The starting design was an antibody Fv that sat across the β-strands of Hfq, an RNA-binding protein from Bacillus, making contact mostly through its VH loops.

Hfq sequence: MRITRQNSQDEYYEQLKQKKENVIIIFKNGFRISGQVIGIDRFTVLLMVNGKQQLIYKNAISTLTTY

Starting Fv: VH: QVQLVQSGAEVKKPGSSVKVSCKASGGSFRIYYAGWVRQAPGQGLEWVGSVLPIIGKTNYARKFQGRVTITADKSSNIAYMELTSLRFEDTAVYYCARDYFDPGAGRVSPGGGTLEVWGQGTTVTVSS VL: QSALTQPPSASGSPGQSVTISCTGTYNDIGGSNYVSWYQQHAGKVPKLMIFEVSKRPSGVPDRFSGSKSGNTASLTVSGLQAEDEADYYCSSYDSEDRHLVFGGGTKLTVL

Folding the sequences together gives this model.
Amino acid sequence: MRITRQNSQDEYYEQLKQKKENVIIIFKNGFRISGQVIGIDRFTVLLMVNGKQQLIYKNAISTLTTY
Amino acid sequence: QVQLVQSGAEVKKPGSSVKVSCKASGGSFRIYYAGWVRQAPGQGLEWVGSVLPIIGKTNYARKFQGRVTITADKSSNIAYMELTSLRFEDTAVYYCARDYFDPGAGRVSPGGGTLEVWGQGTTVTVSS
Amino acid sequence: QSALTQPPSASGSPGQSVTISCTGTYNDIGGSNYVSWYQQHAGKVPKLMIFEVSKRPSGVPDRFSGSKSGNTASLTVSGLQAEDEADYYCSSYDSEDRHLVFGGGTKLTVL
């Protein structure tokens, strides 16, 4: 069970979701997207992007930041 | 709005190196690609490469692989391009640019593909 | 690596429309939504006129329009004015190499 390595990440994602914060996701390939975090599970982040939902796998993410 | 101000003109001998700086004011590069484009006298635009400072990702045109290094400072306010083993044909105006990214638009976009804000250019002359 | 092919020159009279082509491969143009056009007046820095094939940055007049068909992108300047006289460069993001490439440029002359 790998819970301890993800505790601060899980709390950060939940904070973003609760506050409906705008985030910028920078993918490992250098592509970028922005939107509001509306859902999170163990492997994914669900973003609301201009009225459309986009499911993003966490392992594709290099960096997530607010602005 | 963001402005890019580049370092001054350089005169260099063949075989030497040059490092050009590009400072952002009224904004930063942080989440924006800092791109470098050159233009030899009477010639067209030629992409050299880019860096995304927040993750340190670089892409270099094949022509410059092994001779160019593009970096940004820790604050992501200054981008640098260093070109080594200079040749006469490296004589050009070197532009820095910050790419377009609308964080409010909310769609996936490739990095460095659209150069919105340009510096004034830095003339590098390679002469013996 | 591969340059995009543009005609070296184009011309038109005031009030006319001129179209500048930019031809590449599928990886450059046909399969890419990331085609841009830049205007450069003599002695000046380039200015972004069109991005994502057909979008205009704020402040660019709607007489500048972009499109693509197959492996060819096009910039159309309608209602041609004297200040449109400049060099025009297309660019695309090469989907295979993830590199930016420019066309060779087109000198637009307003007659």

Numbering runs sequentially along each chain, with no antibody scheme applied. No affinity measurements back anything here, since the structures and outcomes were all predictions.

Hfq R32 formed a salt bridge with VH D99, lay against VH Y33 and F101, and hydrogen-bonded to the backbones of VH I31 and S109. Next door, Hfq F31 met VH V108, VH P110 and VL R98. In CDR-H2, VH I54 and I55 covered Hfq I26. Each variant was built on the best design so far, which I'll call the template.

With VH Y33H/F101Q, the Fv was predicted to rank below the template as a binder. VH Y33 had hydrogen-bonded to the backbone of Hfq G30, VH F101 had covered Hfq I24, and both had flanked Hfq R32. The variant could not be placed reliably, so I can only infer that smaller, more polar side chains replaced those rings poorly.

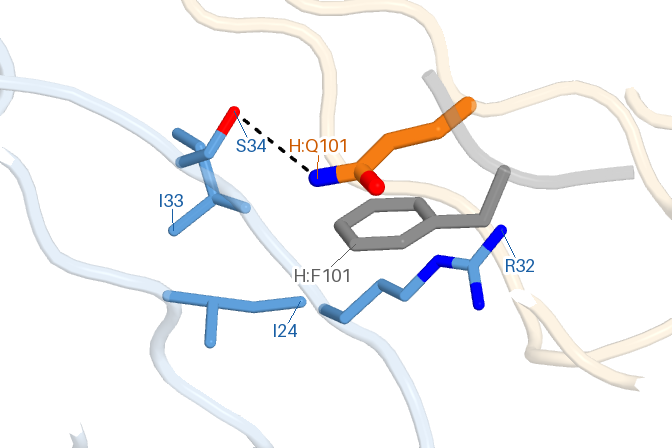
VH F101Q near Hfq I24, R32, I33 and S34, with the old side chain gray, the new one orange and target residues blue. In every panel, a dashed line is a polar contact in that particular model; a bond that most other predictions lack is treated as absent in the text.

The variant bearing VH F101L/G106N was expected to engage Hfq about as tightly as the template, and was not kept. Leucine preserved the contacts with Hfq I24 and R32, as another hydrophobic side chain might. The asparagine rested against Hfq V49, which glycine had only grazed, without evident benefit.

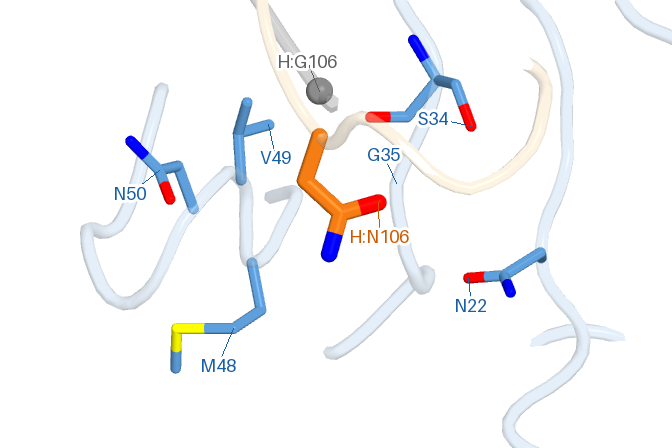
VH G106N beside Hfq S34, V49 and N50.

Carrying VH I54M/P103Q, the modelled complex appeared about as stable as the template's. Methionine kept Hfq I26 and T63 and also reached T65. Glutamine leaned on Hfq S34 but gave up proline's backbone hydrogen bond there and its packing with Hfq I24 and Y67. The VH Y100 backbone gained a bond to Hfq R32. Gains and losses may have cancelled, and the template stayed.

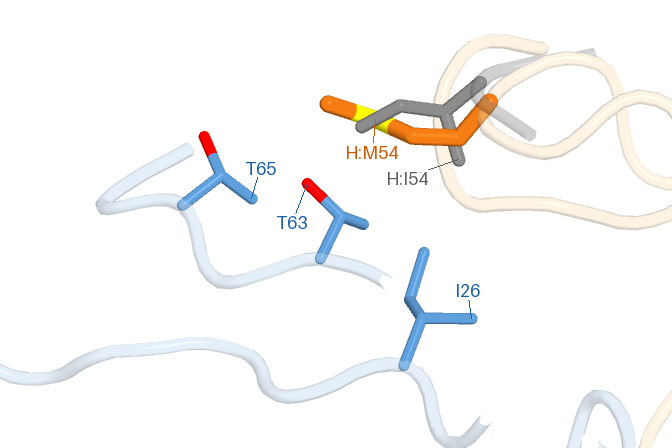
VH I54M with Hfq I26, T63 and T65.

Given VH R30Y/Y33K, the Fv was predicted to bind less readily. These CDR-H1 side chains had hydrogen-bonded to Hfq T65 and the G30 backbone, respectively. A lysine near Hfq R32 could be repelled, but no trustworthy pose emerged to check that idea.

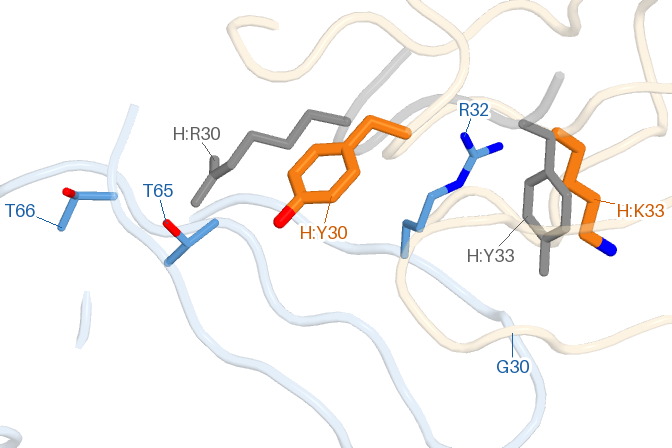
VH R30Y/Y33K with Hfq G30, R32, T65 and T66.

With VH Y33N/F101A/P110A, the predicted ranking fell below the template's. All three side chains shrank, at positions that had covered Hfq I24, F31 and R32. Lost packing was a plausible cause, although the variant's placement was uncertain and no single mutation could be blamed.

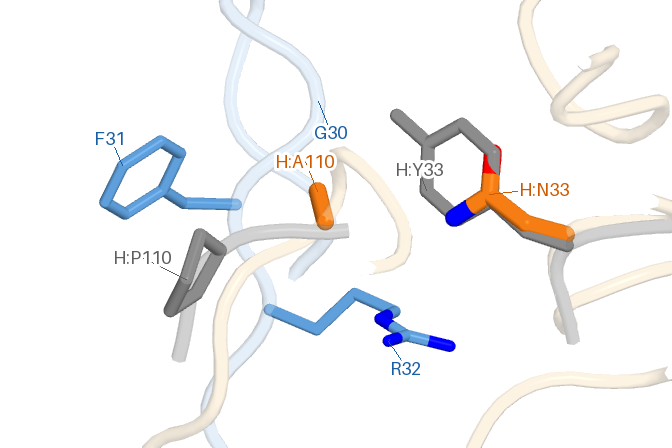
VH Y33N and P110A, overlaid on the template's pose, near Hfq G30, F31 and R32.

The variant bearing VH G104K/R107K/S109Y was computed to engage Hfq more tightly, and it became the template. Both lysines only skimmed the target, like the residues they replaced, and tyrosine kept serine's backbone pairing with Hfq R32. Elsewhere, the VH P110 backbone gained a hydrogen bond to Hfq R32 and VH I31 reached Hfq Y67, while VH R30, I54 and K57 lost contacts. CDR-H3 may have settled better, but the new side chains' own contacts did not explain the gain.

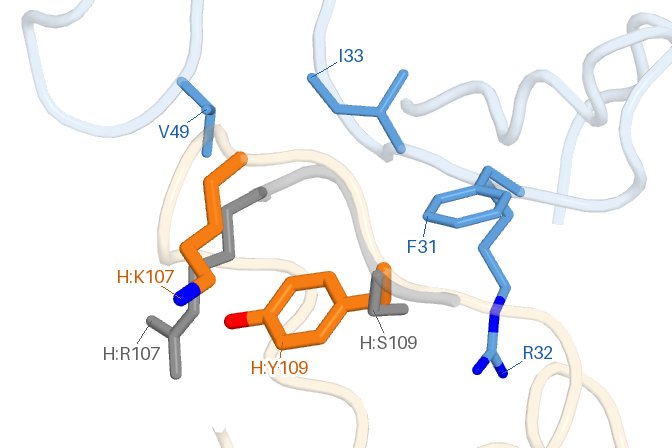
VH R107K and S109Y alongside Hfq F31, R32, I33 and V49.

Carrying VH G112F and VL Y34Q, the complex was predicted to be about as stable as the template's, and neither mutation was retained. Neither new side chain held a lasting contact, whereas VL Y34 had rested on Hfq F31. The pose shifted, with VH V108 leaving Hfq F27 and F31, perhaps offset by VH R30 and I54 regaining Hfq T65 and T63, respectively.

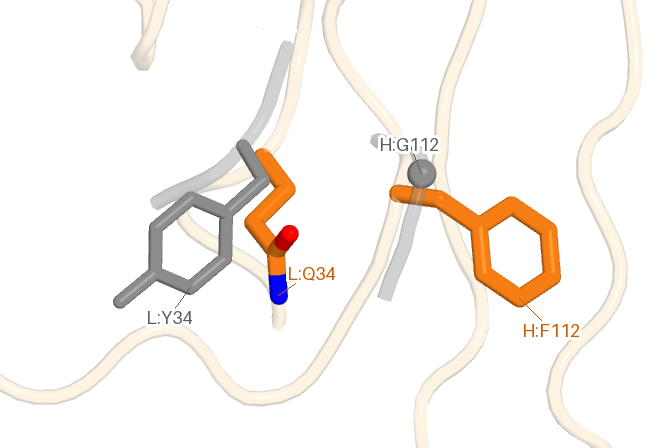
VH G112F and VL Y34Q, with the template overlaid on the new pose and no Hfq residue near enough to draw.

Given VH I31V and VL Y34L, the Fv was expected to bind much as before, so the template stood. Valine reproduced isoleucine's packing against Hfq I24 and Y67 and its backbone bond to Hfq R32, suggesting that the extra carbon mattered little. VL position 34 again lost touch with Hfq F31, while VH R30 and Y32 gained hydrogen bonds to the target.

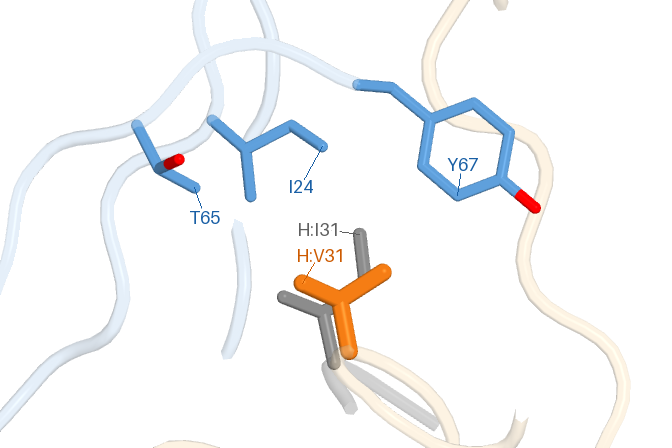
VH I31V near Hfq I24, T65 and Y67, with the template overlaid on the new pose.

With VH P103G/G106D and VL R98I, the variant ranked below the template in predicted binding. Aspartate lay against Hfq K52, but glycine's backbone hydrogen bond to Hfq Q54 was gone. VH position 103 remained peripheral, and the VL isoleucine settled against Hfq N29. The lost bond, or a loop made floppier by removing proline, may have outweighed the new contacts.

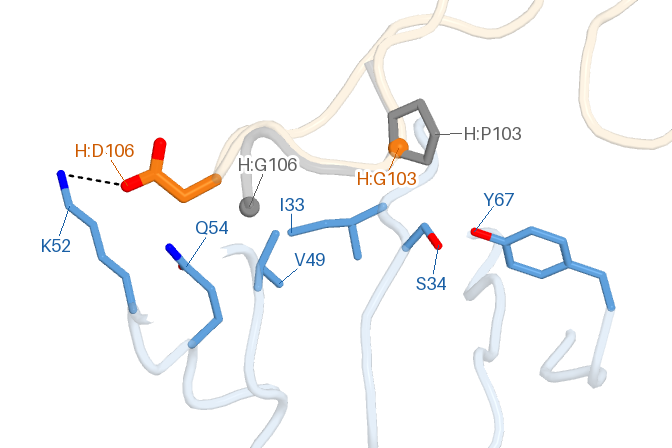
VH P103G/G106D among Hfq S34, V49, K52, Q54 and Y67.

The variant bearing VH Y109M and VL R98Q was modelled as engaging Hfq about as tightly as the template, and was set aside. Glutamine hydrogen-bonded to the Hfq N29 backbone, where arginine had made only glancing contact. Methionine paired with Hfq R32 just as serine and tyrosine had, which made sense for a bond between backbones.

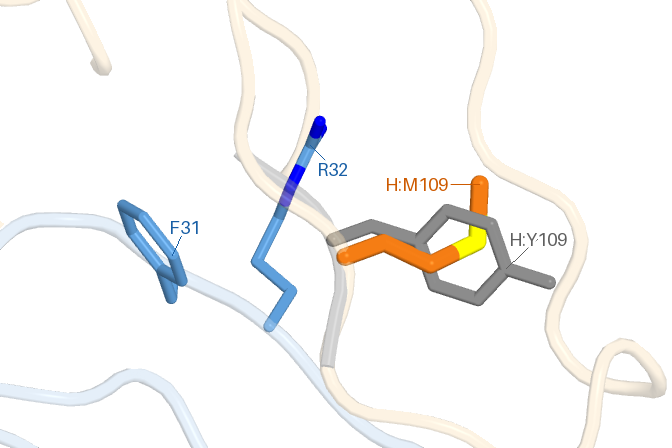
VH Y109M next to Hfq F31 and R32.

Carrying VH I55E/G111P, the computed complex appeared more stable, and this variant became the template. Glutamate kept isoleucine's packing against Hfq I26 and T63 while adding hydrogen bonds to Hfq S62 and T63, hydroxyl-bearing residues that suit a carboxylate. Proline nestled against Hfq G30 and F31, which glycine had merely brushed, and may also have stiffened the loop. Either mutation could have supplied the gain.

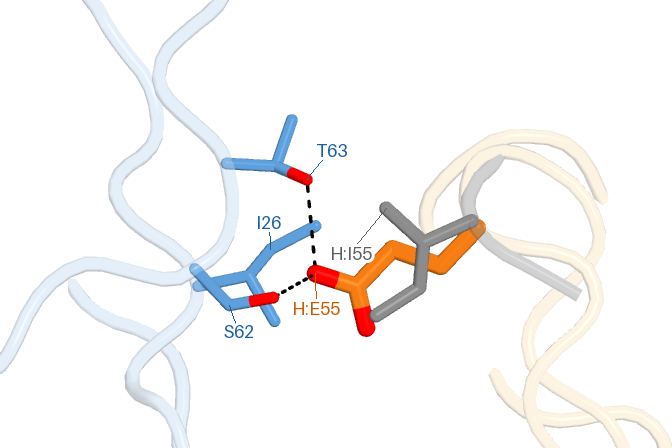
VH I55E with Hfq I26, S62 and T63, the template overlaid on the new pose.

Given VH I54F/P111Y, the Fv was predicted to bind far less readily. Phenylalanine actually touched more than isoleucine had, adding Hfq I26 and T63 to T65. Tyrosine, however, made only faint contact with Hfq G30 and F31, and VL Y34 came away from that same F31. I suspect that losing the compact proline hurt, though the bulkier residue at VH 54 could have contributed.

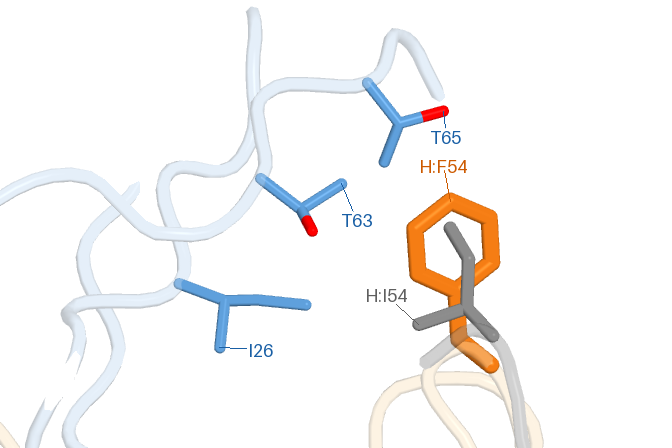
VH I54F beside Hfq I26, T63 and T65.

With VH I31V/Y33E, the variant was expected to rank below the template. Valine again kept isoleucine's contacts, which pointed toward Y33E. Glutamate lost the hydrogen bond to the Hfq G30 backbone and hardly reached Hfq R32, so a complementary charge apparently could not stand in for the ring and its hydroxyl.

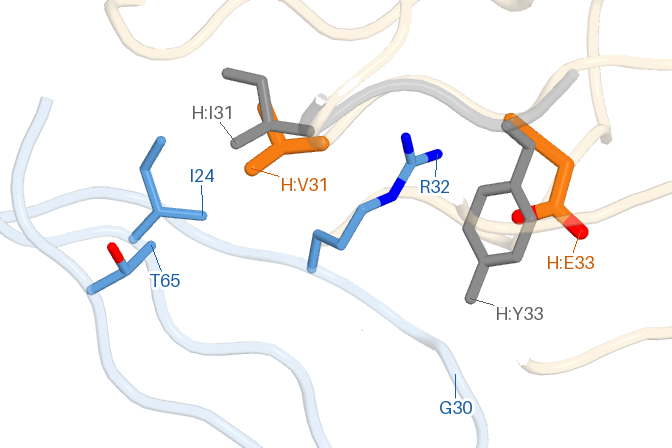
VH I31V/Y33E with Hfq I24, G30, R32 and T65.

The variant bearing VH E55D and VL Y93L was predicted to engage Hfq more tightly, and it took over as the template. Aspartate stayed against Hfq I26 but lost the hydrogen bonds to Hfq S62 and T63, and leucine gave up tyrosine's contact with Hfq F31. Those losses did not explain an improvement. The benefit may have been indirect, since VH I31 reached Hfq Y67, VH L52 met Hfq R32 and the VH G106 backbone bonded to Hfq Q54, although VH R30 lost its hydrogen bonds.

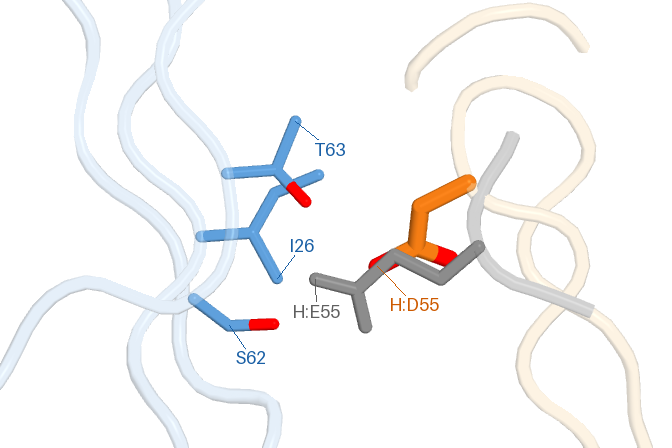
VH E55D near Hfq I26, S62 and T63.

Carrying VH F101L/G106S, the modelled complex appeared less stable than the template's. Phenylalanine had spanned Hfq I24, R32 and I33, whereas leucine kept only R32. Serine touched Hfq V49 but lost the backbone bond to Hfq Q54, and VH V108 slipped off Hfq F27 and F31. Because F101L had been tolerated alongside G106N, the cost probably depended on the serine or on the changed template.

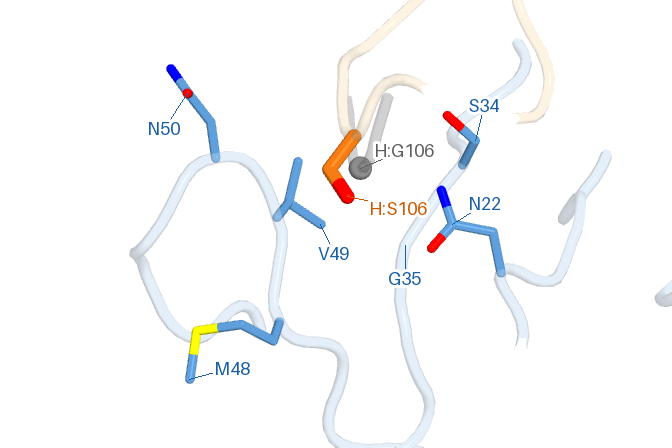
VH G106S near Hfq S34, V49 and N50, with the template overlaid on the new pose.

Given VH K107L/P111M, the Fv was computed to bind far less readily. Leucine, like lysine, stayed at the fringe of the interface. Methionine kept Hfq G30 but lost F31. This echoed the variant containing P111Y and suggested that proline's fit or rigidity mattered, although neither replacement was tested alone.

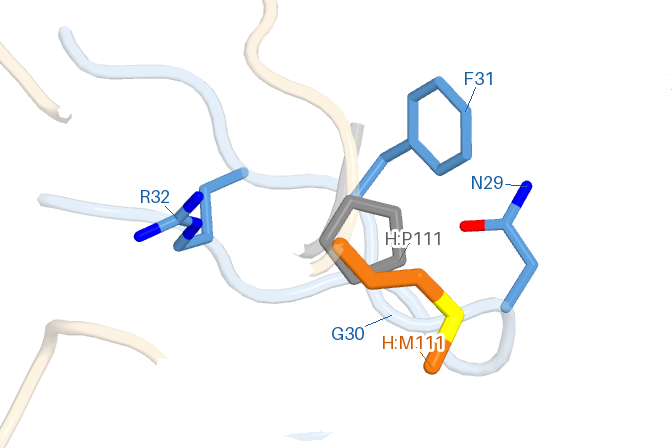
VH P111M with Hfq N29, G30, F31 and R32.

The best design overall therefore carried VH I55D/G104K/R107K/S109Y/G111P and VL Y93L. It was predicted to bind far better than the starting Fv, and its interface was modelled with confidence.

Final Fv: VH: QVQLVQSGAEVKKPGSSVKVSCKASGGSFRIYYAGWVRQAPGQGLEWVGSVLPIDGKTNYARKFQGRVTITADKSSNIAYMELTSLRFEDTAVYYCARDYFDPKAGKVYPPGGTLEVWGQGTTVTVSS VL: QSALTQPPSASGSPGQSVTISCTGTYNDIGGSNYVSWYQQHAGKVPKLMIFEVSKRPSGVPDRFSGSKSGNTASLTVSGLQAEDEADYYCSSLDSEDRHLVFGGGTKLTVL

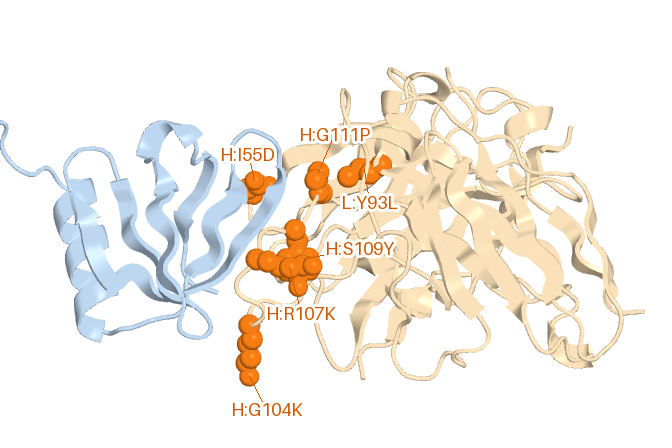
The final complex, with Hfq pale blue, the Fv pale orange and side chains that differ from the start as orange spheres.

Taken together, the predictions favored a binder that enclosed Hfq R32 and covered the neighboring F31. Around the arginine, that meant aromatic rings at VH 33 and 101, the acidic VH D99 (never varied), and backbone hydrogen bonds from VH 31, 109 and 110. Over the phenylalanine, it meant compact nonpolar residues, namely VH V108, P110 and P111. Isoleucine or valine served at VH 31, and VH 109 accepted quite different side chains. Both acidic residues tried at VH 55 appeared in improved variants, with no evident need for glutamate's hydrogen bonds.

The predictions argued against replacing VH Y33, putting a bulky residue in place of VH P111, making VH 101 small or polar, or changing VH G106 once its backbone reached Hfq Q54. Since mutations always came in groups, each of these preferences remained an inference, with the most consistent support going to tyrosine at VH 33 and proline at VH 111.